# Mutating a nanobody at the strands of an I42 protease inhibitor

The surface covered by this nanobody was mostly β-strand, mixing hydrophobic side chains with polar ones and accessible backbone. It belonged to an I42 family protease inhibitor from Rosenbergiella. Every structure and every effect on binding described here came from computation, not measurement.

Target: MNRYTMIIAGIAMLLSLPALATDQKQRLEGVEGQLVQLVVASHPTTGYQWMIKQLPKQLIFISADHQHPENCPKGAVGCPTQQTFTFIAQQKGSADLQLIYGRSFDKASWKVETVAVTIK

Starting nanobody: DVQLVESGGGLVQPGGSLRLSCAASGDISSYFSMGWYRQAPGKQRELVATISSGGSTNYADSVKGRFTISRDNAKNTVYLQMNSLRPEDTAVYYCNADVPLRPGMRVLYWGQGTLVTVSS

Here is the predicted structure of the unmutated complex.
Amino acid sequence: MNRYTMIIAGIAMLLSLPALATDQKQRLEGVEGQLVQLVVASHPTTGYQWMIKQLPKQLIFISADHQHPENCPKGAVGCPTQQTFTFIAQQKGSADLQLIYGRSFDKASWKVETVAVTIK
Amino acid sequence: DVQLVESGGGLVQPGGSLRLSCAASGDISSYFSMGWYRQAPGKQRELVATISSGGSTNYADSVKGRFTISRDNAKNTVYLQMNSLRPEDTAVYYCNADVPLRPGMRVLYWGQGTLVTVSS
Repeated sequence: MNRYTMIIAGIAMLLSLPALATDQKQRLEGVEGQLVQLVVASHPTTGYQWMIKQLPKQLIFISADHQHPENCPKGAVGCPTQQTFTFIAQQKGSADLQLIYGRSFDKASWKVETVAVTIK
Repeated sequence: DVQLVESGGGLVQPGGSLRLSCAASGDISSYFSMGWYRQAPGKQRELVATISSGGSTNYADSVKGRFTISRDNAKNTVYLQMNSLRPEDTAVYYCNADVPLRPGMRVLYWGQGTLVTVSS
């Protein structure tokens, strides 16, 4: 069964090939004892940034860093910044990492994002 | 499931050659890039080489002309051919993969490393 990229939502009702999307959610996977890094795009000139809401016990937080992407043209305004969260996978198991994207002083802007985590 | 397993490290004389392999459990054609980093005792981990999904390569200045990164999508493996090895190339070599999680989120996965020792 080959994987497809499907753009057309309205046509897919027919078949023994349910043109169902990819078969499963992506997970943040890691190996016990090793680093795991999550890289997320942000727009800090608007005050928006990623924050950790809930860190599962399987992860130890090391750092959160901001970097400009290497491909941002010099002099450009509005390039998204990358935030890199670095963790150590300290314990096997599955859990959720919860993040917030928003302005830190404006709770009305907050959007919770959940990332499934599996440490082997 | 994204697991990276390095192999091919060992002891080699100056001027010698080694080929490192990094076998991925996932479909590397779907990754943004894969690469090799190294860490010598007492030093920070540094970039050695990367290869994008489109085949674009990038090398640290210290290895240009001596090292070649390549990929075999059918085997889900990335290689680092290291020629004209010098004692300063002695390090643990780590495979790395930059894998999409969802729009705006990526995960950097790391292997456990393979030791390369260049000594007479």

The nanobody's CDR3 loop ran along target residues Gln37 to Ala41, with nearby framework residues also making contact. Each variant changed one binder residue in the incumbent, the best design up to that point. Numbering is sequential along each chain.

## 1. Gly104 to Phe

The Gly104 to Phe variant was predicted to bind more weakly than the incumbent. Gly104, in CDR3, had hydrogen-bonded backbone to backbone with target Ala41. The variant could not be placed reliably, perhaps because this turn needed glycine's small size or flexibility.

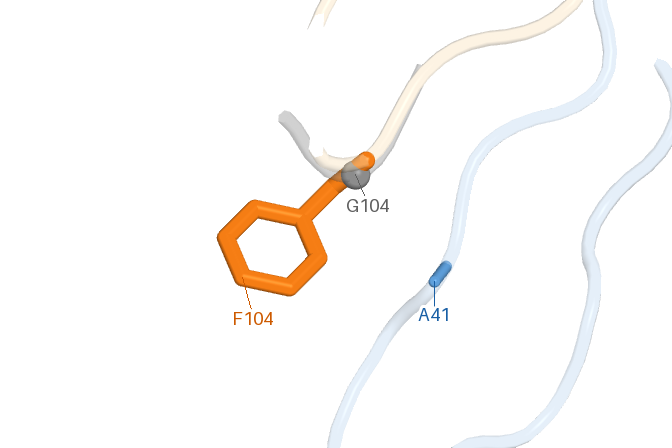
Gly104 to Phe beside target Ala41, with the old side chain gray, the new one orange and target residues blue. Here and below, any dashes link polar atoms that lie close in one sampled model; the text counts only contacts that most of the models share.

## 2. Leu101 to Asn

With Leu101 changed to Asn, the nanobody became a far inferior binder in the prediction. This CDR3 leucine had rested against target Gln26, Arg27 and Val115. No dependable pose emerged, so a poor fit for the polar amide was only a guess.

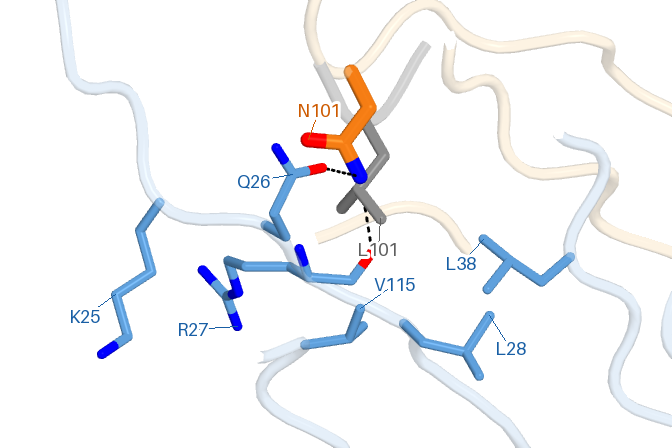
Leu101 to Asn near target Gln26, Arg27 and Val115.

## 3. Arg102 to Asn

Predicted affinity following Arg102 to Asn held roughly steady. The CDR3 arginine had formed a salt bridge with target Glu113 and a hydrogen bond to the backbone of target Thr114. Asparagine leaned on target Lys25 instead, suggesting that the salt bridge was dispensable. The incumbent kept its arginine.

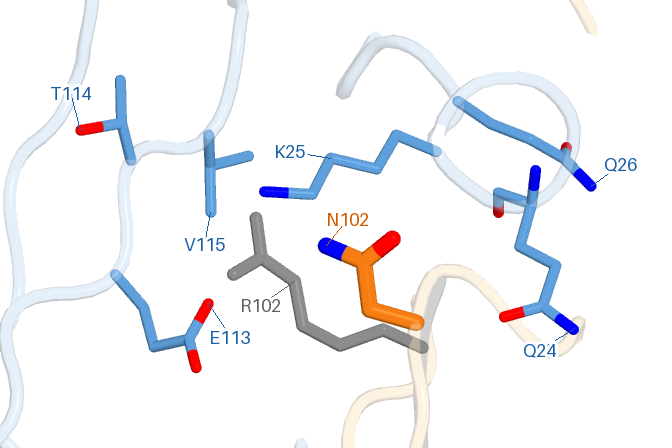
Arg102 to Asn near target Lys25, Glu113 and Thr114.

## 4. Leu108 to Ala

Changing Leu108 to Ala cost predicted affinity. Alanine preserved this CDR3 position's backbone hydrogen bond with target Gln37, but gave up leucine's packing against target Gln37 and Val39. A methyl group was apparently too short to cover them.

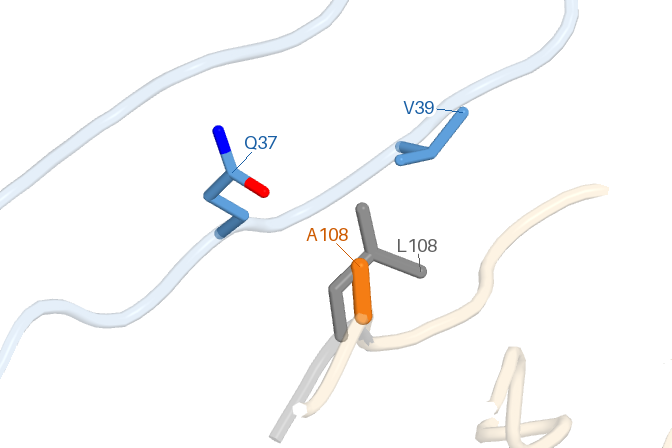
Leu108 to Ala beside target Gln37 and Val39.

## 5. Val107 to Ile

Carrying Val107 to Ile, the nanobody improved in predicted binding and became the incumbent. In CDR3, valine had touched target Leu28, whereas isoleucine also reached target Leu38, its extra carbon plausibly filling hydrophobic space. Binder Tyr109 also gained packing against target Val36, and binder Val2 a backbone hydrogen bond to target Gln34.

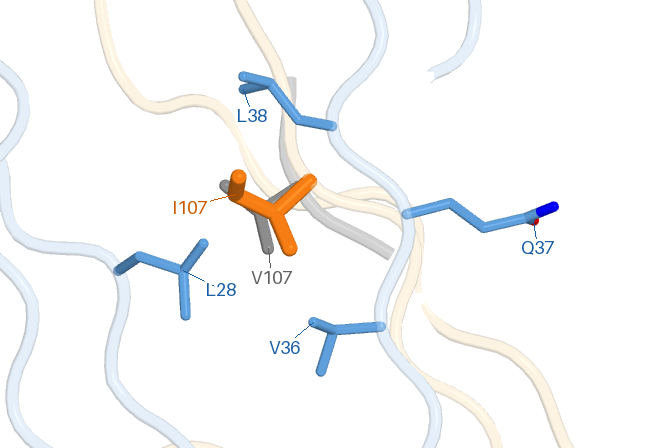
Val107 to Ile beside target Leu28 and Leu38.

## 6. Leu101 to Ala

Next came Leu101 to Ala, which badly hurt predicted binding. Alanine still touched target Gln26 but no longer reached target Arg27 or Val115, and binder Met105 also let go of target Val115. The lost packing may have contributed, although a backbone hydrogen bond appeared between binder Arg102 and target Gln26.

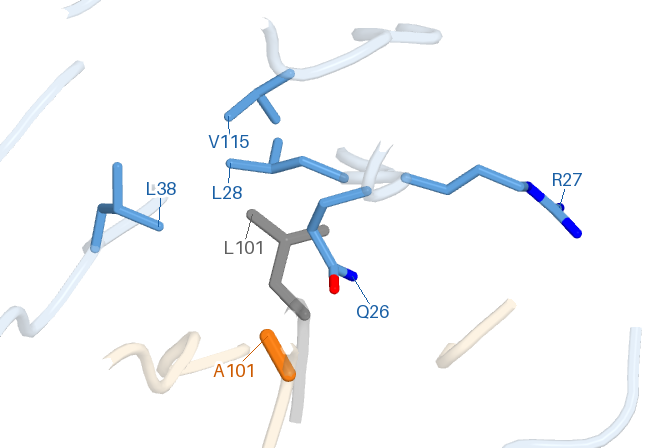
Leu101 to Ala near target Gln26, Arg27 and Val115.

## 7. Tyr109 to Ile

The Tyr109 to Ile variant was predicted to bind much more weakly than the incumbent. This CDR3 tyrosine had lain against target Glu29 and Val36 while hydrogen-bonding to the former's backbone. Isoleucine, lacking both ring and hydroxyl, left the pose uncertain.

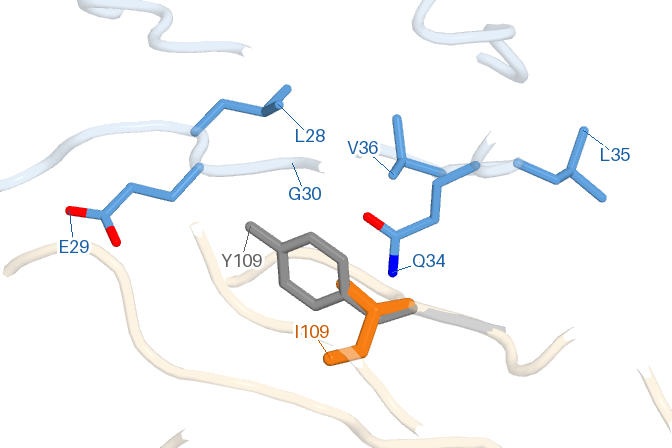
Tyr109 to Ile, overlaid on the earlier pose, near target Glu29 and Val36.

## 8. Tyr109 to Lys

With Tyr109 changed to Lys, the modelled nanobody was a far poorer binder, with no trustworthy pose. Lysine might have complemented the charge of target Glu29, but a flexible chain was presumably no substitute for a flat ring against target Val36.

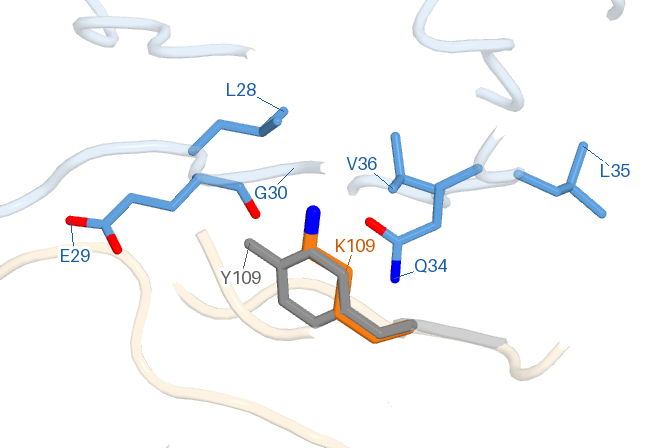
Tyr109 to Lys, overlaid on the earlier pose, near target Glu29 and Val36.

## 9. Ile107 to Lys

Computed affinity following Ile107 to Lys fell steeply, and the binder's placement became unclear. Isoleucine had nestled against target Leu28 and Leu38, where burying a charge would probably be costly.

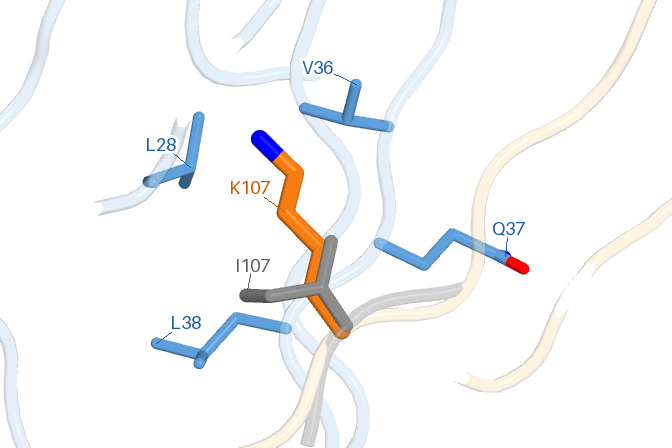
Ile107 to Lys, overlaid on the earlier pose, near target Leu28 and Leu38.

## 10. Gly104 to Pro

As a result of Gly104 to Pro, much predicted affinity was lost. No convincing pose remained to show glycine's backbone bond with target Ala41. Proline restricts the backbone and has no amide hydrogen, and either feature could have disrupted the pairing.

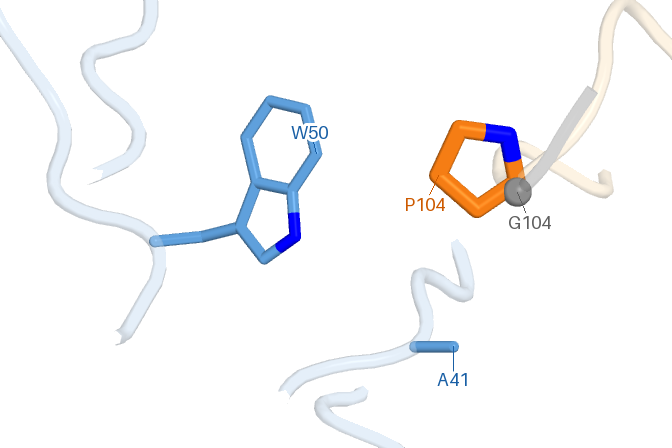
Gly104 to Pro near target Ala41 and Trp50.

## 11. Tyr109 to Trp

Carrying Tyr109 to Trp, the nanobody was severely impaired in predicted binding. Tryptophan only grazed target Glu29, without tyrosine's hydrogen bond or its contact with target Val36. Binder Asp1 and Val2 also lost backbone hydrogen bonds to the target. Being aromatic was evidently not enough.

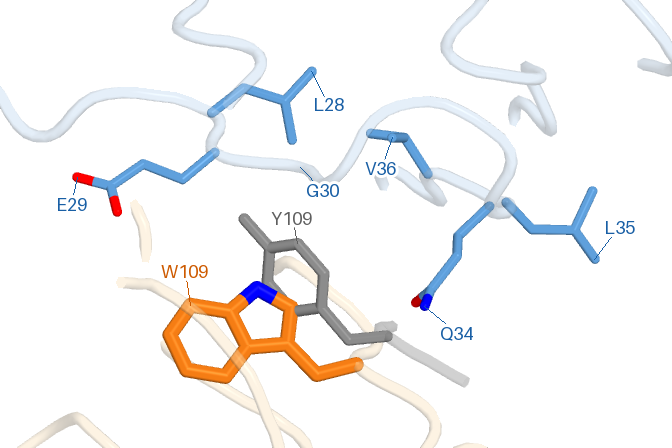
Tyr109 to Trp near target Glu29 and Val36.

## 12. Gly104 to Glu

Gly104 to Glu did heavy damage to predicted binding. The backbone bond with target Ala41 survived, but the pose moved, and binder Asp1, Val2 and Gln3 lost contacts with target Glu29, Gln34 and Val31, respectively. Making room for a side chain here seemed to disturb the far end of the interface.

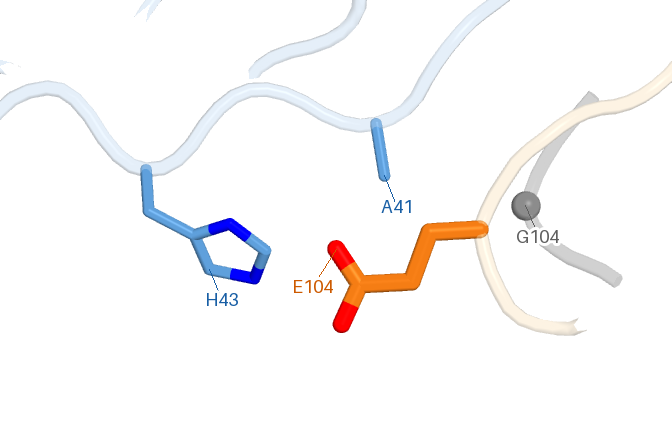
Gly104 to Glu near target Ala41 and His43.

## 13. Leu108 to Asn

For the Leu108 to Asn variant, predicted binding was far weaker than the incumbent's, and the pose was unresolved. Asparagine is close to leucine in size but polar. Together with the alanine result, this suggested that target Gln37 and Val39 needed hydrophobic bulk across them.

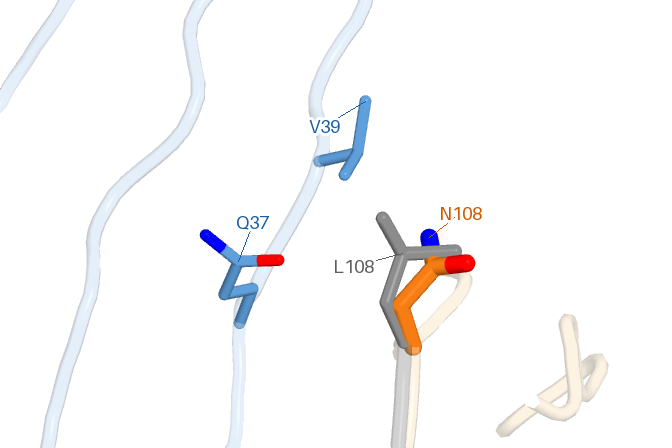
Leu108 to Asn, overlaid on the earlier pose, near target Gln37 and Val39.

## 14. Phe32 to Asn

With Phe32 changed to Asn, the nanobody was a superior binder in the prediction and took over as incumbent. Neither residue at this CDR1 position touched the target consistently. Binder Asp1 no longer sat close to the like-charged target Glu29, while binder Met105 lost packing against target Leu38 and Val115. These contacts did not clearly explain the gain.

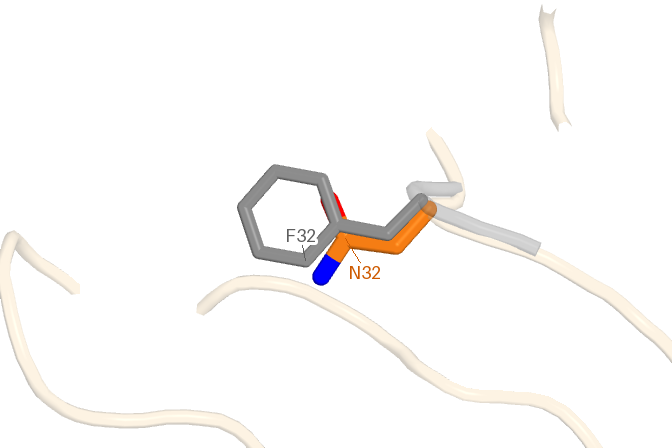
Phe32 to Asn, with no target residue close enough to draw.

## 15. Leu101 to Tyr

Predicted affinity following Leu101 to Tyr decreased. Tyrosine kept leucine's contacts with target Gln26, Arg27 and Val115 and added a hydrogen bond to the Gln26 backbone. However, binder Ile107 lost touch with target Leu38, so the larger ring may have displaced useful packing.

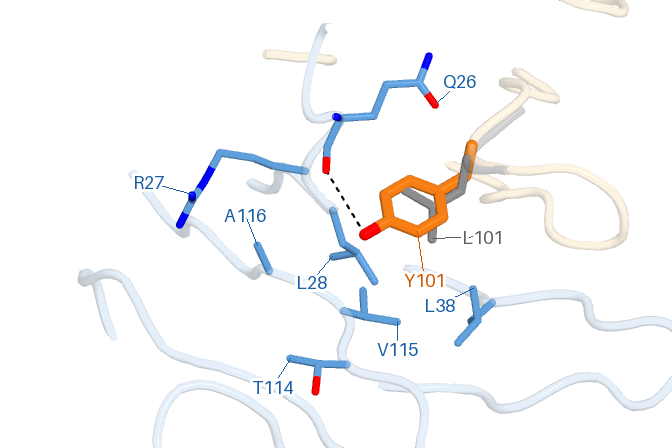
Leu101 to Tyr near target Gln26, Arg27, Leu38 and Val115.

## 16. Leu101 to Gly

Changing Leu101 to Gly gained predicted affinity, making this the new incumbent. Glycine gave up leucine's packing and merely brushed target Gln26. Binder Arg102 released target Thr114 and engaged target Gln26 through packing and a backbone hydrogen bond, and binder Met105 moved against Gln26 too. Since alanine had fared badly, albeit in an earlier incumbent, backbone freedom seemed a likelier explanation than smallness.

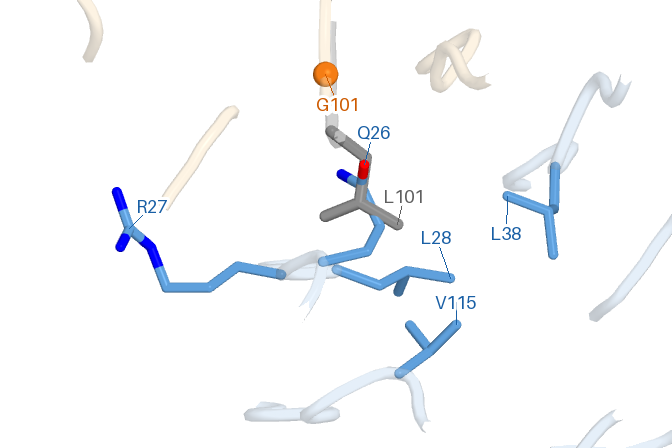
Leu101 to Gly near target Gln26, Arg27 and Val115.

## 17. Tyr109 to Leu

Carrying Tyr109 to Leu, the nanobody was far worse in predicted binding. Leucine made no lasting target contact in place of tyrosine's hold on target Glu29 and Val36, and binder Val2 and Trp110 lost backbone hydrogen bonds to target Gln34. New packing by binder Met105 and Ile107 did not compensate. The site appeared to need tyrosine's ring and hydroxyl together.

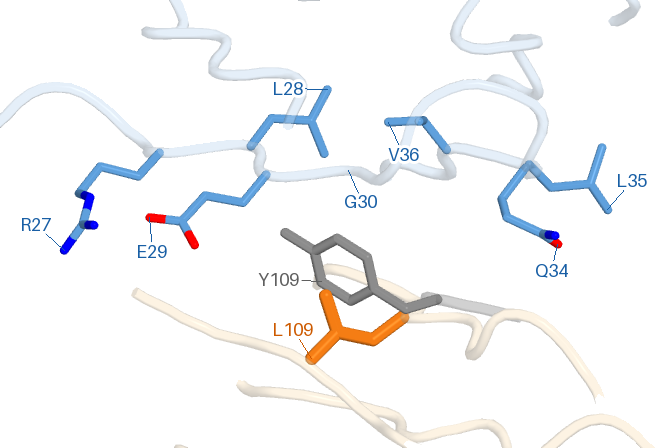
Tyr109 to Leu near target Glu29, Gln34 and Val36.

## 18. Gly101 to Ser

Then came Gly101 to Ser, which sharply reduced predicted binding. Serine formed a hydrogen bond to target Gln26, but binder Arg102 lost its backbone bond to that residue and binder Arg106 lost a hydrogen bond to target Gln82. Even a small side chain seemed to upset the loop arrangement that glycine allowed.

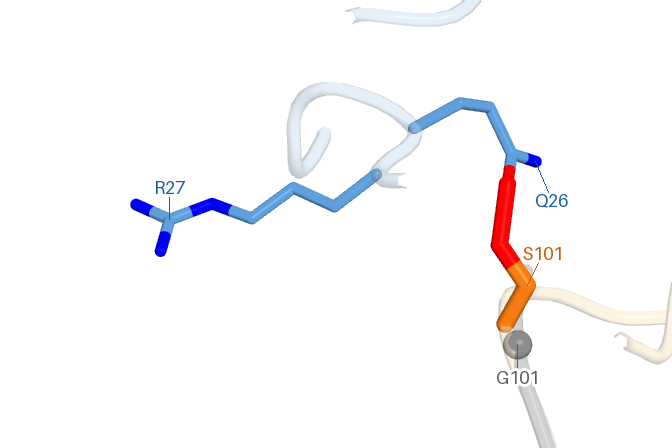
Gly101 to Ser beside target Gln26 and Arg27.

## 19. Ile107 to Val

The Ile107 to Val variant was predicted to bind more weakly than the incumbent. Valine retained target Leu28 but fell short of target Leu38, and binder Tyr109 lost its hydrogen bond to the target Glu29 backbone. This reversal supported the value of isoleucine's extra reach.

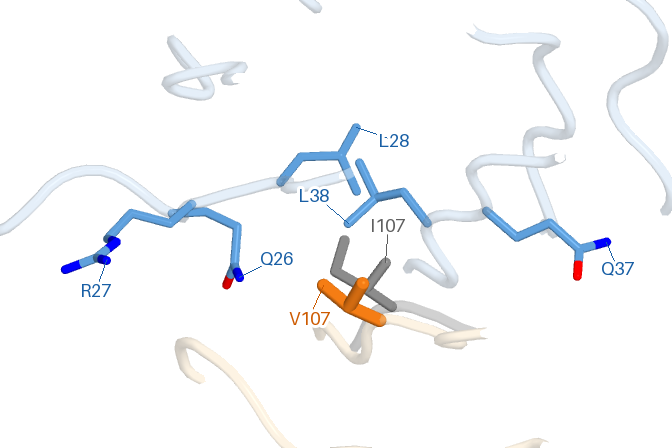
Ile107 to Val beside target Leu28 and Leu38.

## What this target wants from a binder

The best design was variant 16, combining Val107 to Ile, Phe32 to Asn and Leu101 to Gly. It was predicted to bind far better than the starting nanobody, with a confidently modelled interface.

Final nanobody: DVQLVESGGGLVQPGGSLRLSCAASGDISSYNSMGWYRQAPGKQRELVATISSGGSTNYADSVKGRFTISRDNAKNTVYLQMNSLRPEDTAVYYCNADVPGRPGMRILYWGQGTLVTVSS

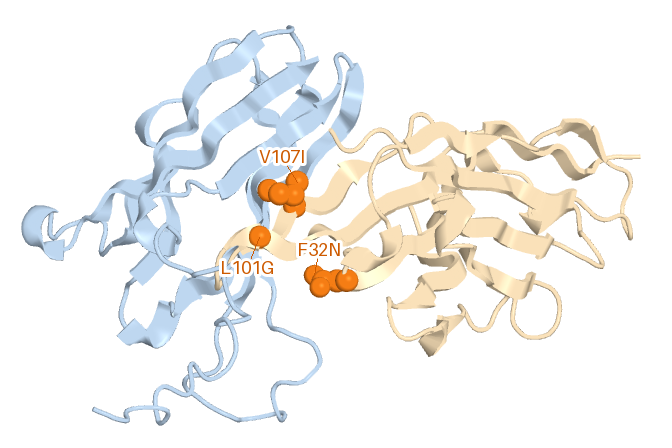
The final complex, with the target pale blue, the binder pale orange and the side chains that differ from the start as orange spheres.

The predictions favored a CDR3 paired along the target's strand, with binder Gly104, Arg106 and Leu108 bonded backbone to backbone with target Ala41, Val39 and Gln37. Binder Trp110 extended that pairing to target Leu35, and binder Met105 covered target Val40 and Trp50, though neither was mutated.

Among binder side chains, they favored isoleucine at 107 to reach target Leu28 and Leu38, leucine at 108 across target Gln37 and Val39, and tyrosine at 109 against target Glu29 and Val36. Glycine did best at both 101 and 104, probably by freeing the backbone. Asparagine beat phenylalanine at 32 for unclear reasons, and the starting salt bridge from 102 appeared optional.

They argued against a side chain at 104, a charge at 107, a short or polar residue at 108, and every tested replacement for Tyr109. At 101, an added hydrogen bond was no bargain when neighboring binder residues lost their own contacts.